Student: Which surface does this minibinder cover on its target, a Streptomyces peptidoglycan-binding protein?

The target sequence is: MKKHLAATLAAVAVFSGLGVTTASTAQANSPCAKASWYTLRSGDRVPLPATSGGSFSCIMGRGAGGEHVKALQWALNRCEGARLDVDGAFGPATESALRTAQSRNGVASDGVYGPNTRNAIRWEIRRSSGSTYCGRLG

The starting binder is: EKLSNAEFKKRFDVMIAGYNAVNNARRAAKAAKAAGIDPEKNQPLIDRLEKISEAYDRMFDYFSEKYGQ

Predicted complex (target, then binder):
Amino acid sequence: MKKHLAATLAAVAVFSGLGVTTASTAQANSPCAKASWYTLRSGDRVPLPATSGGSFSCIMGRGAGGEHVKALQWALNRCEGARLDVDGAFGPATESALRTAQSRNGVASDGVYGPNTRNAIRWEIRRSSGSTYCGRLG
Amino acid sequence: EKLSNAEFKKRFDVMIAGYNAVNNARRAAKAAKAAGIDPEKNQPLIDRLEKISEAYDRMFDYFSEKYGQ
Repeated sequence: MKKHLAATLAAVAVFSGLGVTTASTAQANSPCAKASWYTLRSGDRVPLPATSGGSFSCIMGRGAGGEHVKALQWALNRCEGARLDVDGAFGPATESALRTAQSRNGVASDGVYGPNTRNAIRWEIRRSSGSTYCGRLG
Repeated sequence: EKLSNAEFKKRFDVMIAGYNAVNNARRAAKAAKAAGIDPEKNQPLIDRLEKISEAYDRMFDYFSEKYGQ
């Protein structure tokens, strides 16, 4: 009886840890946490939302904050016609602008940034000269 | 003449503050117009703020080309 209770508690602790890791549908779409330079084959570069580990396959939405949100807000202003505050706060205005950009570019208009949106919208891409253009990554 | 990443960001952030203020004022004026508040005054203000926002876009293009890497 006591041995089974101890094993049950250990299993619960392991499942709690695995539960955190088996919320890995969230890890497969881990949150954006920073902006990182993505280098195209041409050598041109663009700051993209990324996970803390540097993956560009990340998700963010209403309530997110930081440099990754600024990167999205900048792209929406420069290349998708928005006039957002570039403040790093994913608020109602950023969500609305994202929905508009998603609809214009033929992806689900859910106001949530993810890899499909990353590939579909236009980004301000920087040449080595310092000049920029709007282009898609996908 | 290229700037360091830190100096570029410092100057960029100063310009962003002005850009944000213009965009915020434009959105407020559009909301006031939509609510029927002083539409005769709000439309010229909206038009002026849009032109200023476009001038910021050209200034960012110049800044990036001249100092960016």

Tutor: The site spans helical residues, including Trp74 and Arg78, a loop from Arg83 to Val86, and strands bearing Trp37, Arg45 and Arg126. All structures and binding effects here are computed, not measured.

Student: Would Asn5Glu and Ile16Leu, in the binder's first helix, likely compromise its hold?

Tutor: Unlikely; the predicted hold tightens greatly, making this the working design. The start has no reliable placement, whereas now Glu5 forms a salt bridge with target Arg45, and Leu16 rests against the target's hydrophobic Trp74 and Val86. Either replacement, or both, could be responsible.

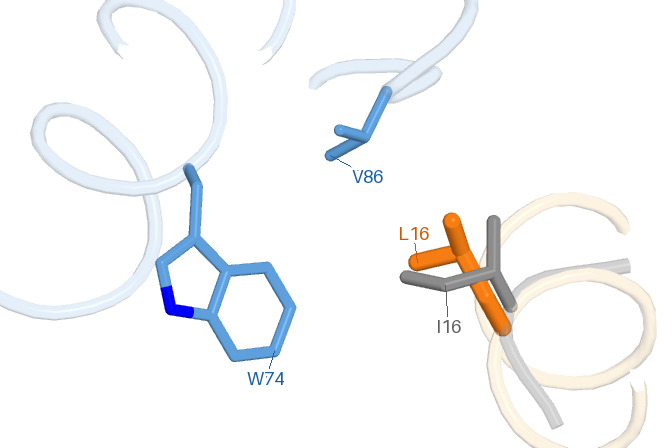
Ile16Leu beside target Trp74 and Val86, with the old side chain gray, the new orange and target residues blue. Only one of the repeated predictions is pictured each time, with dashes for its possible hydrogen bonds; the description keeps to bonds found in a majority of the models.

Student: Is the trial with Phe8Tyr, Arg27Leu and Gly68Asn predicted to improve on that?

Tutor: No, it is a large step backward, with no dependable binding position. Binder Phe8 and the tail's Gly68 only graze the target, while Arg27, in the first helix, hydrogen-bonds to the backbone of target Arg83. Leucine's side chain cannot, which may contribute.

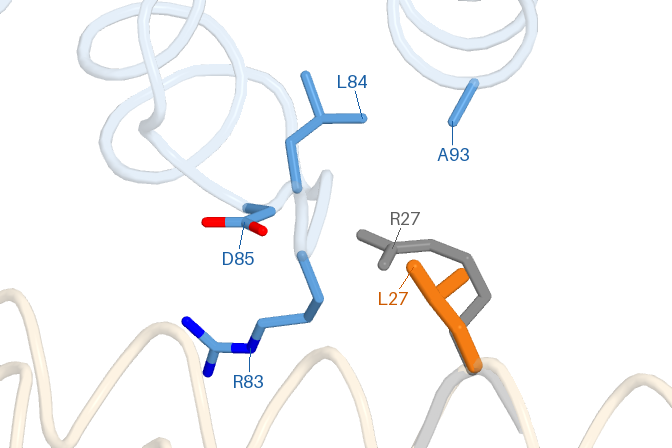
Arg27Leu overlaid on the earlier pose, near target Arg83, Leu84 and Asp85.

Student: How would you classify Phe12Ala, Asn20Ile and Asp57Gln: affinity-enhancing, affinity-reducing or neutral?

Tutor: Strongly affinity-reducing in prediction, with no clear docking. In the working design, Phe12 lies against target Trp74, Asn20 hydrogen-bonds to target Asp85 and Val86, and second-helix Asp57 pairs with target Arg78 and Arg83. A ring, a polar group and a charge disappear together, so blame cannot be assigned.

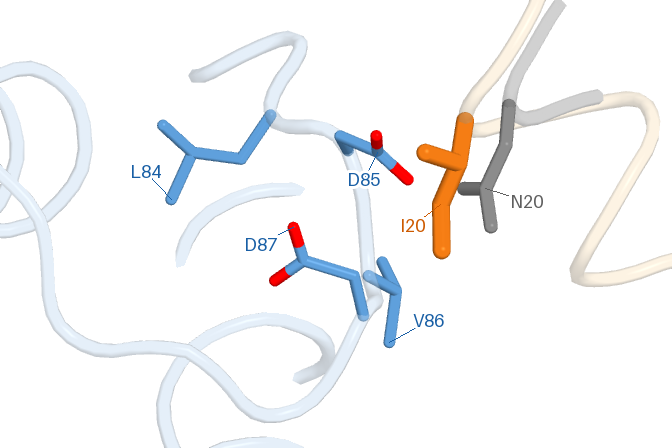
Asn20Ile overlaid on the earlier pose, near target Asp85 and Val86.

Student: Would Leu16Phe, Tyr19Asn and Ser64Gln likely loosen the hold?

Tutor: Yes, severely; no convincing complex is predicted. Phenylalanine may crowd Leu16's place by target Trp74 and Val86. Asparagine probably lacks Tyr19's reach to target Trp74 and Asn77, and glutamine may disturb second-helix Ser64's hydrogen bond to the backbone of target Gly130.

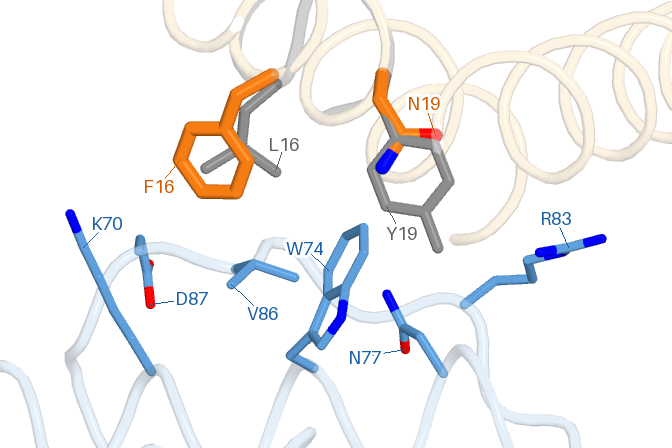
Leu16Phe and Tyr19Asn overlaid on the earlier pose, near target Trp74, Asn77 and Val86.

Student: Is Asn23Val with Arg27Asn a predicted improvement?

Tutor: No, it fares far worse and loses any reliable placement. Binder Asn23 and Arg27 hydrogen-bond to the target backbone at Leu84 and Arg83, respectively. Valine has no polar group and asparagine is shorter than arginine, so changing both may release the first helix from this loop.

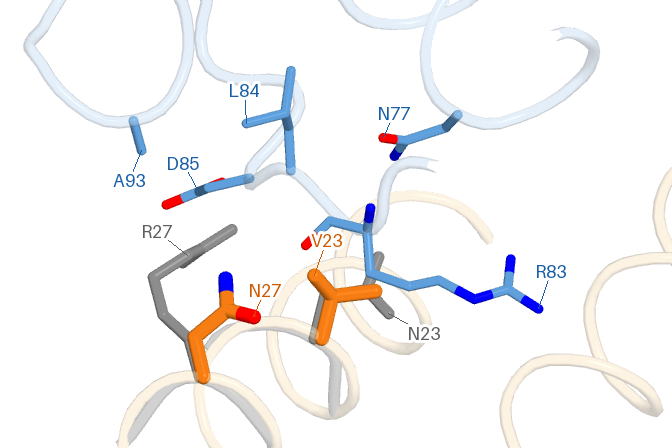
Asn23Val and Arg27Asn overlaid on the earlier pose, near target Arg83 and Leu84.

Student: How do Glu5Phe, Asn24Gln and Glu50Arg classify?

Tutor: As strongly affinity-reducing in the model. Phe5 finds packing around target Trp37, but the binder shifts and loses salt bridges from Glu5 to target Arg45 and from second-helix Glu50 to target Arg83. Binder position 24 still only brushes target Asp85. Acids seem better suited to this arginine-rich surface.

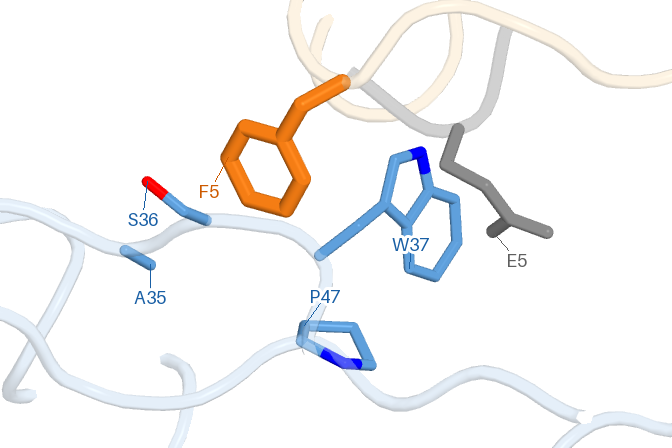
Glu5Phe near target Trp37 and Pro47, with the old binder overlaid on the new pose.

Student: Would Glu5Phe, Phe12His and Asp61Ser compromise the hold?

Tutor: Yes, the predicted loss is large. Phe5 has no steady partner, and His12 scarcely reaches target Trp74. On the second helix, Ser61 offers target Arg78 a hydrogen bond in place of a salt bridge. Poorer packing and charge pairing may both contribute.

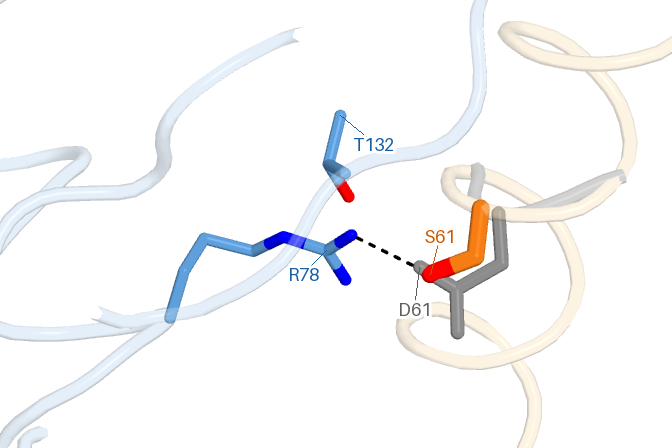
Asp61Ser near target Arg78 and Thr132.

Student: Is Asn23Met alone expected to beat the working design?

Tutor: No, it is a step backward. Methionine lies against target Arg83 and Leu84 but gives up the hydrogen bond to the latter's backbone. Binder Ser53 and Asp57 also lose contacts with Arg83, so the longer side chain may unsettle its surroundings.

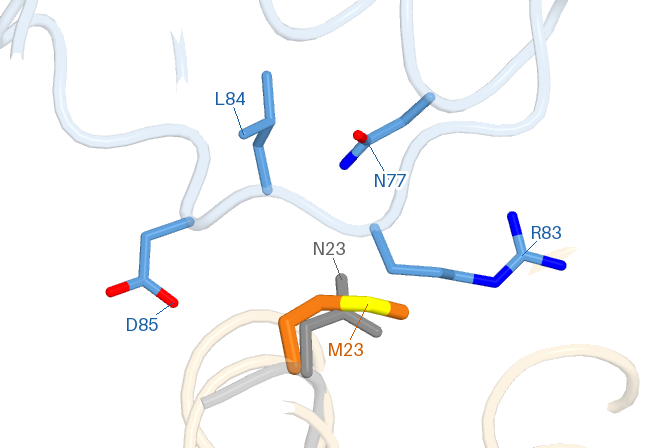
Asn23Met near target Arg83, Leu84 and Asp85.

Student: Where does Ser53Leu, in the second helix, fall for affinity?

Tutor: It is predicted to be affinity-enhancing and joins the working design. Both residues contact target Arg83, but leucine plausibly covers its hydrocarbon stem better. Binder Tyr19 also switches to Arg83 from target Trp74 and Asn77, so the benefit may be partly indirect.

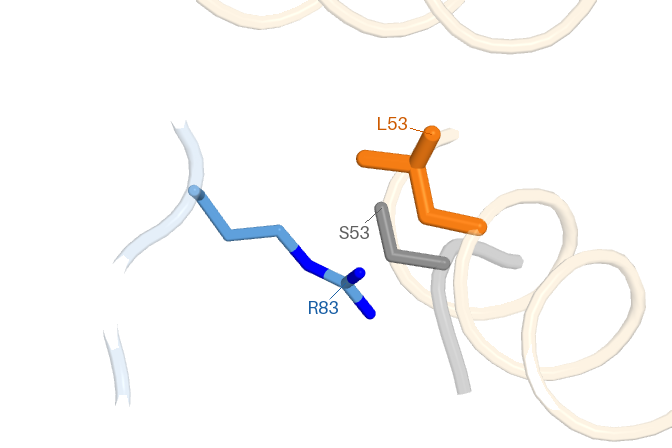
Ser53Leu beside target Arg83.

Student: Would Leu53Tyr with Gln69Tyr likely weaken the hold?

Tutor: Yes, the modelled hold weakens. Tyr53 still meets target Arg83, and terminal Tyr69 turns glancing contacts into packing and hydrogen bonds with target Trp37 and Arg45. However, binder Tyr19 and Asp57 lose interactions with Arg83, which may outweigh those gains.

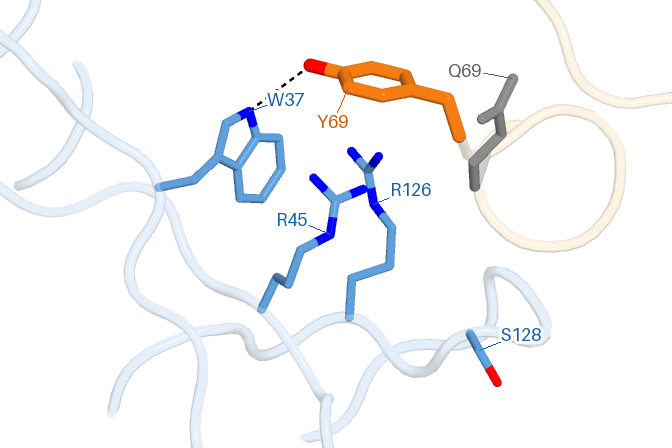
Gln69Tyr near target Trp37, Arg45 and Arg126.

Student: Do Phe8Asp, Tyr19Leu and Asn23Ile make a predicted improvement?

Tutor: No, a major setback, leaving the binder's position uncertain. The hydrophobic replacements cannot keep the side-chain hydrogen bonds from Tyr19 to target Arg83, or from Asn23 to target Arg83 and Asp85. That may matter, though aspartate's effect near target Arg126 cannot be separated.

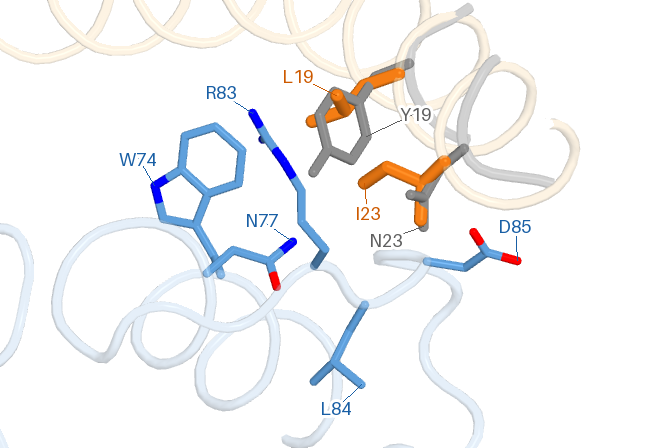
Asn23Ile and Tyr19Leu overlaid on the earlier pose, near target Trp74, Arg83 and Asp85.

Student: How would you classify Asn20His, in the first helix?

Tutor: As sharply reducing predicted affinity. Histidine keeps the contacts with target Asp85 and the Val86 backbone, but the binder shifts and its Leu16 leaves target Trp74. Accommodating the larger ring may cost packing elsewhere.

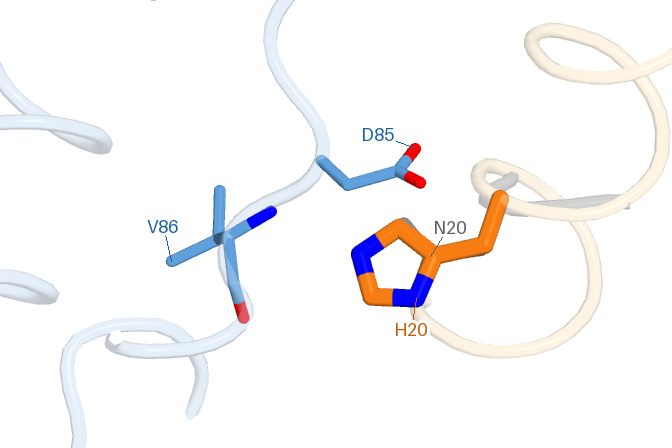
Asn20His near target Asp85 and Val86, with the old binder overlaid on the new pose.

Student: Would Phe8Tyr alone compromise the hold?

Tutor: Unlikely; the predicted hold stays about the same, so the working design keeps Phe8. Tyrosine turns a light touch on target Arg126 into packing and a hydrogen bond, while binder Lys2 loses its bond to target Ser129. Added contacts need not bring a net gain.

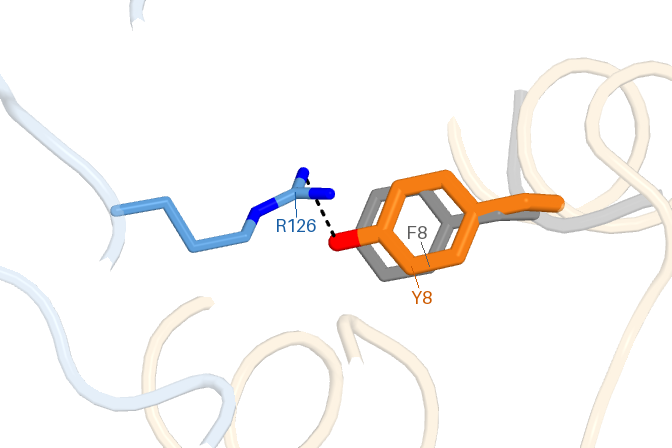
Phe8Tyr beside target Arg126.

Student: Is Leu16Met predicted to be an improvement?

Tutor: No, it is far worse. Both side chains sit against target Trp74 and Val86, so the contacts do not explain this trial. Perhaps branched leucine fits better than flexible methionine.

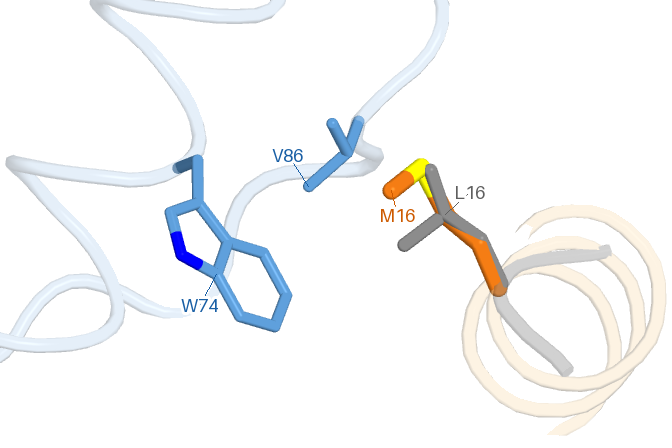
Leu16Met beside target Trp74 and Val86.

Student: Which class fits Glu5Leu, Leu53Gln and Gly68Tyr?

Tutor: Strongly affinity-reducing, by prediction. Gln53 adds a hydrogen bond to target Arg83, and Tyr68 settles against target Trp37 and Arg126. Leu5 keeps contact with Trp37 but forfeits salt bridges to target Arg45 and Arg126, one plausible cause.

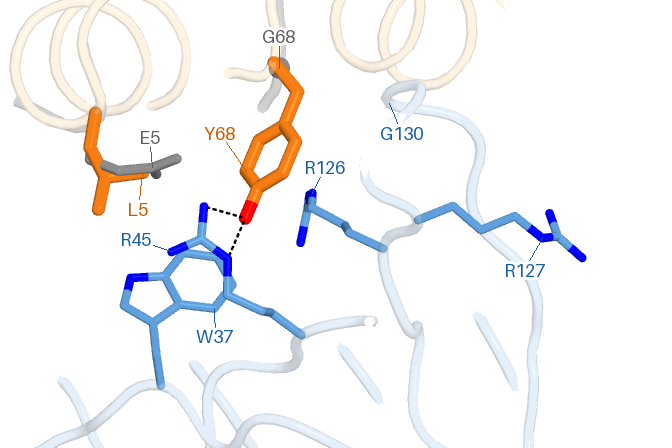
Gly68Tyr and Glu5Leu near target Trp37, Arg45 and Arg126.

Student: Would Asn23Val, Asn24Arg and Arg26Gln, all in the first helix, loosen the hold?

Tutor: Unlikely; the predicted hold tightens, and all three are kept. Val23 trades hydrogen bonds for packing against target Leu84. Arg24 forms a salt bridge with target Asp85, which asparagine only skims. Gln26 still grazes target Arg83 but may ease charge repulsion. Valine also appears in the much poorer trial with Arg27Asn, so context seems to matter, and no single replacement earns the credit.

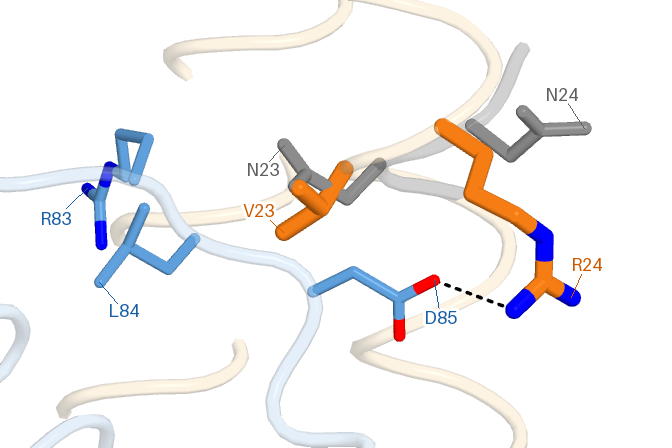
Asn23Val and Asn24Arg near target Arg83, Leu84 and Asp85.

Student: Which design ranks best overall?

Tutor: The one carrying Asn5Glu, Ile16Leu, Asn23Val, Asn24Arg, Arg26Gln and Ser53Leu, predicted to be far better than the start.

Its sequence is: EKLSEAEFKKRFDVMLAGYNAVVRAQRAAKAAKAAGIDPEKNQPLIDRLEKILEAYDRMFDYFSEKYGQ

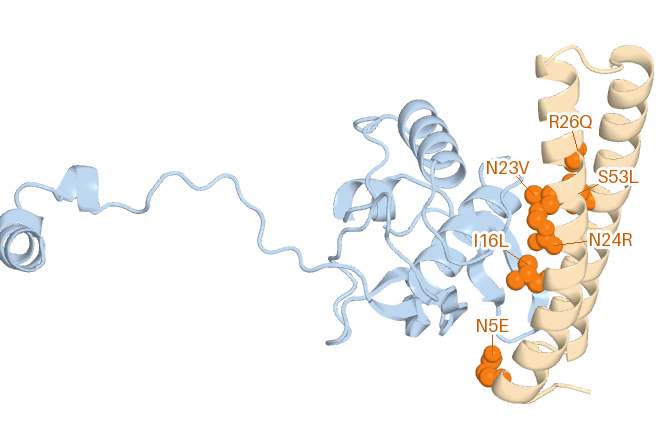
The final complex, with the target pale blue, the binder pale orange and side chains differing from the start as orange spheres.

Student: What does this target want from a binder?

Tutor: The predictions favor a hydrophobic center, with binder Phe12, Leu16 and Phe60 against target Trp74. Around it, they favor acids facing the target's arginines: binder Glu5 for Arg45 and Arg126, and binder Glu50, Asp57 and Asp61 for the Arg78 and Arg83 pair.

Along the target's Arg83 to Val86 loop, they favor hydrogen bonds from binder Tyr19 and Asn20, aliphatic packing from Val23 and Leu53, and a positive Arg24 opposite target Asp85. Several of these preferences rest only on grouped replacements or modelled contacts.

They disfavor methionine at binder positions 16 and 23, histidine at 20, and combinations that strip away interface acids, even when new aromatic contacts appear.